Mutating an antibody Fv against a GCN5-related N-acetyltransferase

The target was a GCN5-related N-acetyltransferase from Bacillota, possibly a single domain of the protein. All structures and outcomes here were computed by structure prediction, not measured, and real binding may differ.

Target: MITRPVIRHDMTVVPPHKTRDDKYYIGFFDGDKLIAMLDLITKYPDEITAWVGLFMVDSQYQGKGIGTEIFSDIMSALKKSGFKQIELAYAKGNKQSEHFWEKNGFFKTGNEAEEPGYTAIVMGRLL

Starting design: VH: QVQLQESGPGLVKPSETLSLTCTVSGGLMKYFYWSWVRQPPGKGLEWIGYIYSTGSTNYNPSLKSRLTISVDMSKSQFSLTLSSATAADTAVYYCARDPILDPSNYLAYWGQGTLVTVSS VL: DIVMTQSPLSLPVTPGEPASISCRSSQSLLNPFGFNLLAWYLQKPGQSPQLLIYLASNRVSGVPDRFSGSGSGTDFTLKISRVEAEDVGVYYCMQYLEYPYTFGQGTRLEIK

Numbering is sequential along each chain rather than by an antibody scheme. Binder residues are marked VH or VL, and unmarked residues belong to the target.

In the starting model, CDR-H3 lay across the target's strands. VH Ile100 packed against Trp51, Ala89, Ala113 and Glu115, while VH Arg97 formed a salt bridge with Glu115 and VH Asp102 formed one with Lys23. CDR-H1 and CDR-H2 met the loop carrying Tyr44 and Pro45, and VH Tyr31 also reached Trp51 and hydrogen-bonded to Glu87 and Asn111. VL Phe33 rested on Tyr25, Met37, Leu38 and Asp39. This design served as the first lead, and each trial was built on the current lead and compared with it.

Trial 1 was VH K30Y, at a CDR-H1 lysine that packed against Pro45. Predicted binding worsened sharply. The model could not place the variant with confidence, so there were no contacts to explain the loss. A tyrosine ring can stack well on proline, but exchanging a flexible, charged side chain for that ring did not help in this background.

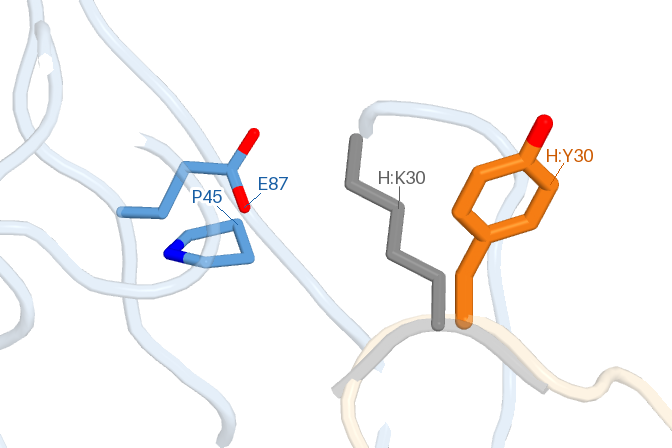
VH K30Y overlaid on the earlier pose near Pro45 and Glu87, with the old side chain gray, the new one orange and target residues blue. In every panel, a dashed line is a polar contact in that particular model; the discussion ignores those that don't recur across predictions.

Trial 2 was VH P99K, at a CDR-H3 proline that only grazed Glu115. The complex was predicted to be much looser than with the current lead. No reliable pose emerged. Although lysine could in principle pair with the glutamate, its long, charged side chain may have been hard to accommodate at this point in the loop.

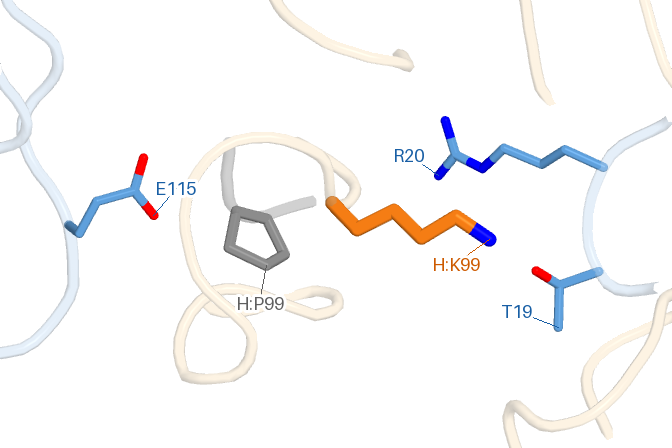
VH P99K overlaid on the earlier pose, with Thr19, Arg20 and Glu115.

Trial 3 combined VH K30Y/P99S/D102E with VL L30E. VH Lys30 packed on Pro45, VH Pro99 grazed Glu115, and VL Leu30 made no lasting target contact. VH Asp102 paired with Lys23 and touched Ile41 and Gly53, close to the like charge of Asp39. The prediction was a large improvement, and all four mutations were carried forward.

VH Tyr30 packed on Pro45 and Asp46 and hydrogen-bonded to the latter, while VH Ser99 hydrogen-bonded to Glu115. VH Glu102 kept the Lys23 salt bridge and remained near Asp39, VL Glu30 stayed clear of the target, and VH Tyr52 lost its packing on Pro45. The new hydrogen bonds to acidic side chains plausibly helped, but no single mutation could be credited. VH K30Y had fared badly alone, so its effect appeared to depend on the accompanying changes.

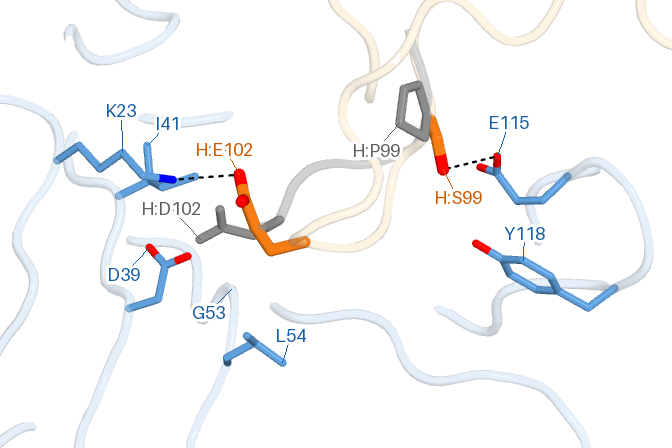
VH D102E and VH P99S, with Lys23, Asp39, Ile41, Gly53 and Glu115.

Trial 4 was VH T54F, at a CDR-H2 threonine lying against Asp46. With it introduced, predicted affinity fell steeply. The variant had no dependable docking position. A bulky, nonpolar ring was probably a poor neighbor for a carboxylate that had sat beside a small polar residue.

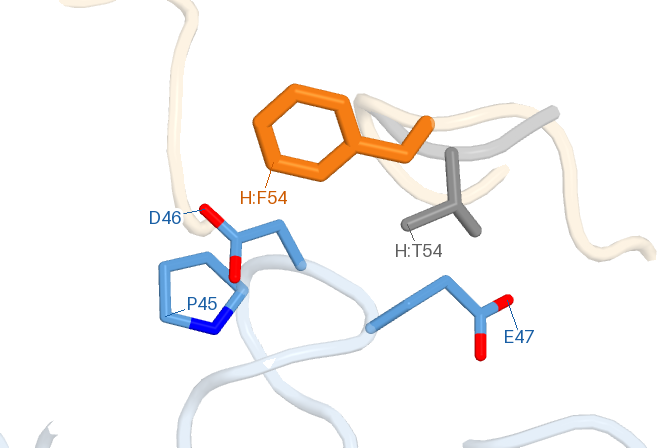
VH T54F overlaid on the earlier pose, with Pro45, Asp46 and Glu47.

Trial 5 was VH F32H, at a CDR-H1 phenylalanine packed against Ala113. The variant was predicted to be a much poorer binder than the current lead. Its placement was uncertain, leaving the cause open. The smaller, more polar histidine may have matched the alanine's methyl group less well, or given less support to its own loop.

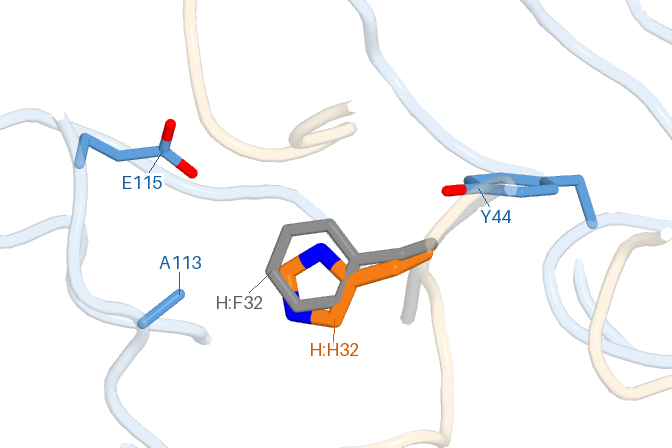
VH F32H overlaid on the earlier pose, with Tyr44, Ala113 and Glu115.

Trial 6 was VH Y109D. This CDR-H3 tyrosine lay along Glu114, Glu115 and Pro116 and hydrogen-bonded to the Glu115 backbone. Modelled binding went down markedly, and the model did not settle on a pose. Aspartate removed a broad packing surface and brought negative charge toward an acidic stretch, either of which could account for the result.

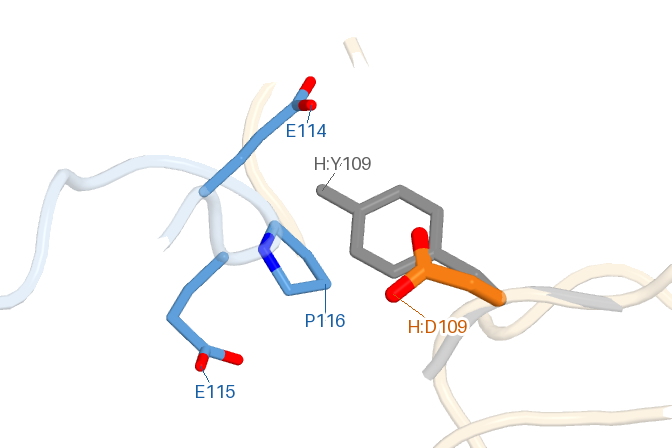
VH Y109D overlaid on the earlier pose, with Glu114, Glu115 and Pro116.

Trial 7 combined VH Y52S/R97H/S99M with VL Y99W. VH Tyr52 packed on Tyr44 and hydrogen-bonded to the Lys43 backbone, and VL Tyr99 touched Pro16. VH Arg97 bonded to the Glu114 backbone and paired with Glu115, which also held a hydrogen bond with VH Ser99. Predicted binding worsened greatly.

The pose moved. VH Ser52 and VH His97 made no persistent contacts, VH Met99 only brushed Glu115 and Tyr118, and VL Trp99 only brushed Arg20. VH Pro103 gained packing on Tyr44, but VH Phe32 left Ala113, VH Ile100 stopped packing on Glu115, and VH Glu102 lost its Lys23 salt bridge. Removing the polar partners of Glu115 was a plausible cause, though the mutations could not be judged separately.

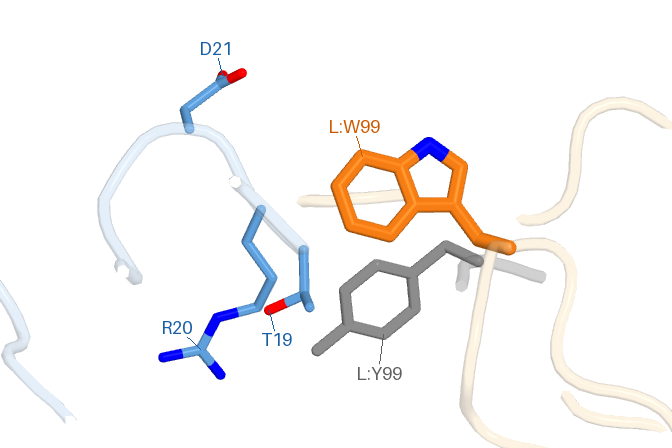
VL Y99W with Thr19, Arg20 and Asp21, the earlier binder overlaid on the new pose.

Trial 8 was VH S53D, at a CDR-H2 serine hydrogen-bonded to the Pro45 backbone. The complex was expected to be looser than with the current lead. The aspartate made only glancing contact with Tyr44 and Pro45, and the binder shifted. VH Tyr30 and VH Tyr31 came off Pro45 and VH Tyr33 came off Tyr44, although VH Phe32 and VH Ile100 gained contacts with Tyr44 and VH Leu101 reached Trp51. A carboxylate cannot donate a hydrogen bond as a hydroxyl does, and nearby Asp46 and Glu47 may have repelled it.

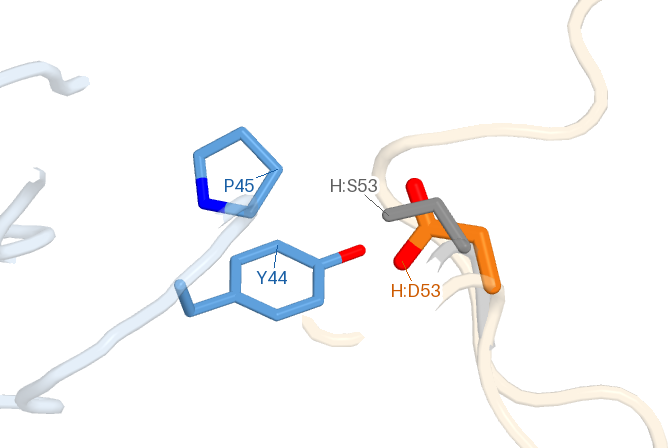
VH S53D with Tyr44 and Pro45.

Trial 9 was VH L101M, at a CDR-H3 leucine packed against Ala89, Tyr90 and Tyr118. The prediction was an improvement, and the variant became the current lead. Methionine kept those contacts and also reached Ala120. Its longer, unbranched side chain probably fitted this hydrophobic patch more fully without displacing its neighbors.

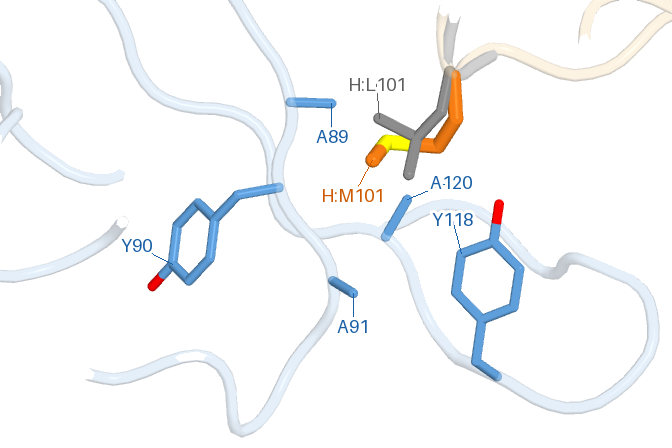
VH L101M with Ala89, Tyr90, Tyr118 and Ala120.

Trial 10 was VL F33Y, at a CDR-L1 phenylalanine set against Tyr25, Met37, Leu38, Asp39 and Leu54. With the hydroxyl added, predicted affinity dropped sharply. The tyrosine kept the packing and hydrogen-bonded to the backbone of Leu38 and Asp39, and VL Phe35 gained contact with Met56. Elsewhere, VH Tyr30 lost its packing on Asp46, VH Ser53 lost its bond to Pro45, and VH Tyr52 switched its backbone partner from Lys43 to Pro45. The contacts did not clearly explain so large a drop. The cost of burying a hydroxyl, or the disturbance to the VH side, may have outweighed the new bonds.

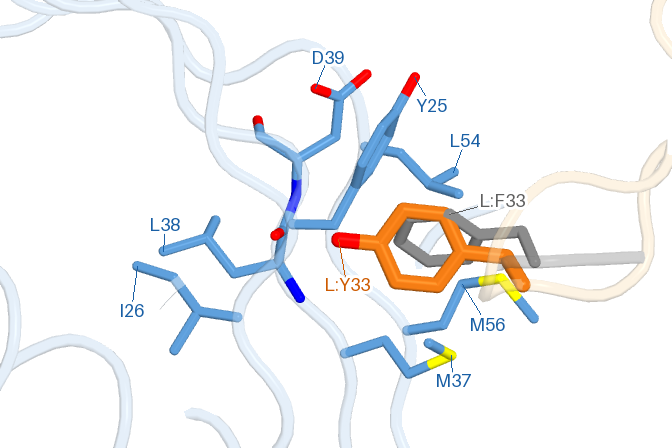
VL F33Y with Tyr25, Met37, Leu38, Asp39 and Leu54.

Trial 11 was VH Y50R, at a CDR-H2 tyrosine in marginal contact with Arg20. The variant was predicted to be a far weaker binder than the current lead, and it could not be docked with confidence. Positive charge beside Arg20 may have been unfavorable, and the lost ring may also have supported the binder's own loops.

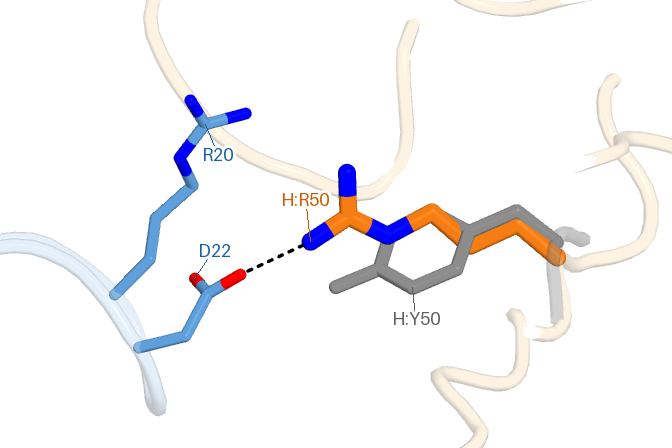
VH Y50R with Arg20 and Asp22.

Trial 12 was VH Y52D, at the tyrosine that packed on Tyr44 and bonded to the Lys43 backbone. Modelled binding went down by a wide margin. The aspartate still touched Tyr44 and formed a salt bridge with Arg20, while VH Ile100 gained Tyr44 and VH Glu102 hydrogen-bonded to Tyr25. However, VH Tyr30 and VH Thr54 lost their packing on Asp46, and VH Ile100 left Ala89. A small, charged residue probably covered the Tyr44 ring poorly, and the salt bridge did not appear to compensate.

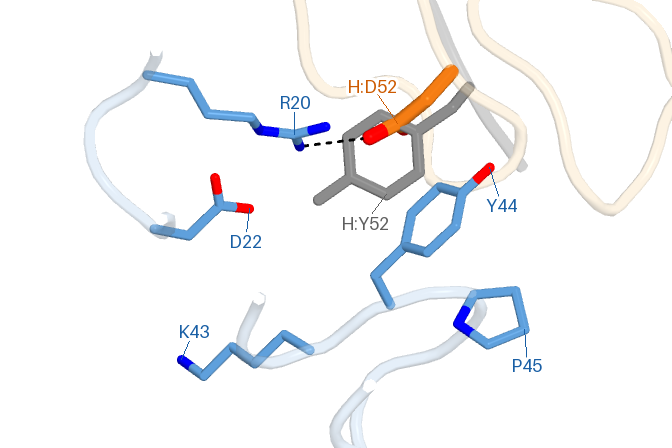
VH Y52D with Arg20, Lys43 and Tyr44.

Trial 13 was VH A108Y, at a CDR-H3 alanine resting on Pro116. Predicted binding worsened substantially. The tyrosine still met Pro116, but the binder was repositioned and VH Tyr30 lost its packing on Asp46. There was probably too little room for a ring, so the added bulk moved the whole Fv.

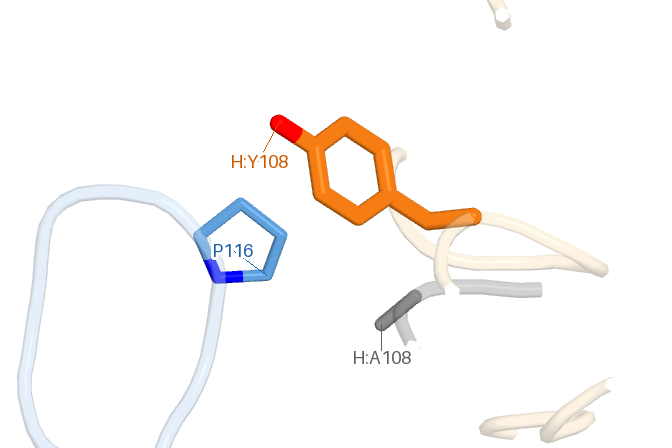
VH A108Y with Pro116.

Trial 14 was VH Y33F/Y50I/R97I/E102Q. In the current lead, VH Tyr33 packed on Arg20 and Tyr44, VH Tyr50 grazed Arg20, VH Arg97 held Glu114 and Glu115, and VH Glu102 lightly touched Gly53. The complex was expected to be much looser. No trustworthy pose was obtained, and the loss could not be assigned to one mutation. As in trial 7, the set removed the arginine that paired with Glu115, which made that change a suspect.

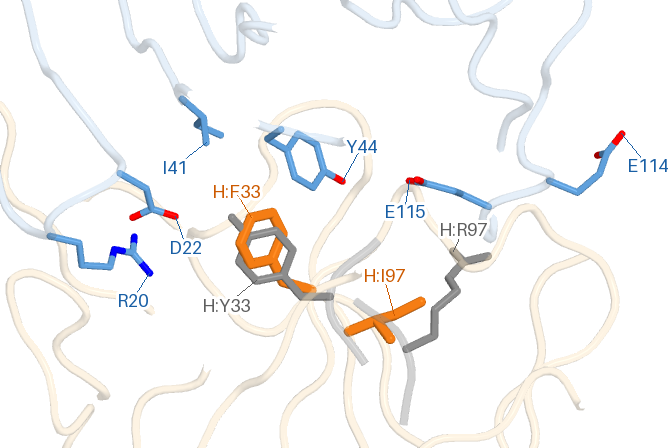
VH Y33F and VH R97I, with Arg20, Tyr44, Glu114 and Glu115.

Trial 15 was VH Y52I, again at the tyrosine that contacted Tyr44 and the Lys43 backbone. The prediction was an improvement on the current lead, and the mutation was kept. Isoleucine gave up the hydrogen bond but retained the packing on Tyr44. VH Glu102 now packed against Asp39 and VH Asn105 against Arg20, and VL Tyr99 hydrogen-bonded to Arg20. Taken with the aspartate and serine variants, this suggested that nonpolar cover for Tyr44 mattered more than the bond to Lys43. The more compact side chain may also have let other loops settle around Arg20.

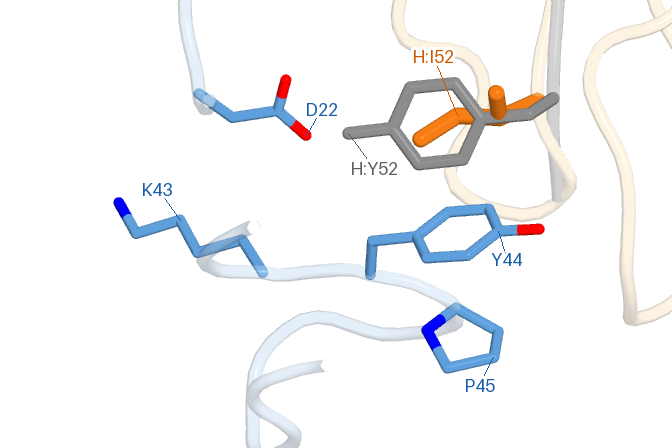
VH Y52I with Asp22, Lys43, Tyr44 and Pro45.

Trial 16 was VH N105Q, at the CDR-H3 asparagine lying against Arg20. With it introduced, predicted affinity held about steady, and the current lead was retained. The glutamine only skimmed Lys23 and Tyr25. VH Asp98 lost its salt bridge to Arg20 and VH Glu102 lost those to Arg20 and Lys23, while VH Pro103 gained packing on Ile41, Tyr44 and Trp51. The added nonpolar contact may have roughly offset the lost charge pairs.

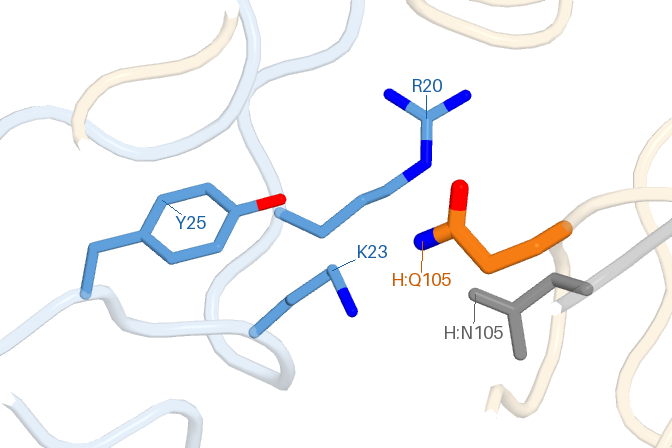
VH N105Q with Arg20, Lys23 and Tyr25.

The best design overall came from trial 15 and carried VH K30Y/Y52I/P99S/L101M/D102E with VL L30E. It was predicted to bind far better than the starting design, with a confidently modelled interface.

Final design: VH: QVQLQESGPGLVKPSETLSLTCTVSGGLMYYFYWSWVRQPPGKGLEWIGYIISTGSTNYNPSLKSRLTISVDMSKSQFSLTLSSATAADTAVYYCARDSIMEPSNYLAYWGQGTLVTVSS VL: DIVMTQSPLSLPVTPGEPASISCRSSQSLENPFGFNLLAWYLQKPGQSPQLLIYLASNRVSGVPDRFSGSGSGTDFTLKISRVEAEDVGVYYCMQYLEYPYTFGQGTRLEIK

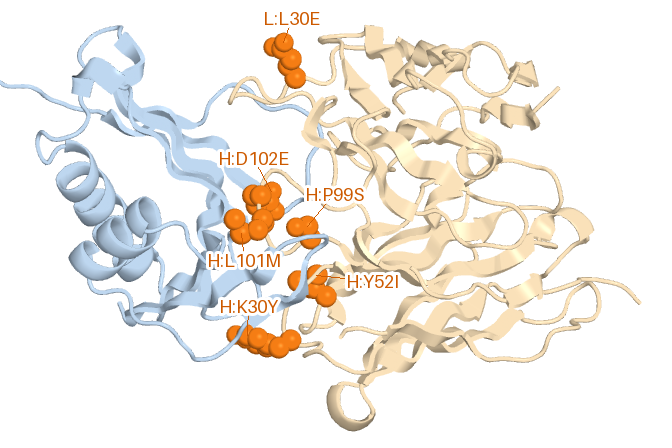
The whole final complex, with the target pale blue, the binder pale orange and side chains that differ from the start shown as orange spheres.

The predictions favored a hydrophobic CDR-H3 center on the target's strands, with VH Ile100 against Trp51, Ala89 and Ala113 and a flexible methionine at VH 101 reaching Tyr90, Tyr118 and Ala120. At Glu114, Glu115 and Pro116, they favored a positive charge at VH 97, a small hydrogen-bond donor at VH 99, a small residue at VH 108 and an aromatic at VH 109, although positions 97 and 99 were not cleanly isolated. Phenylalanine was preferred at VH 32 beside Ala113 and at VL 33 on the patch around Tyr25 and Met37.

Along Tyr44, Pro45 and Asp46, the favored arrangement had tyrosines at VH 31 and VH 33, a compact hydrophobe at VH 52, and small hydroxyl residues at VH 53 and VH 54. Tyrosine at VH 30 fitted only alongside other mutations. Acidic residues at VH 98 and VH 102 complemented Arg20 and Lys23, though those salt bridges appeared exchangeable for packing.

The predictions disfavored aspartate at VH 52, 53 or 109, positive charge at VH 50 or 99, and large rings at VH 54 or 108. They also gave no reward for a new hydrogen bond or salt bridge that came with lost packing elsewhere. The single mutations they favored were modest hydrophobic exchanges that preserved the existing packing and extended the contact surface.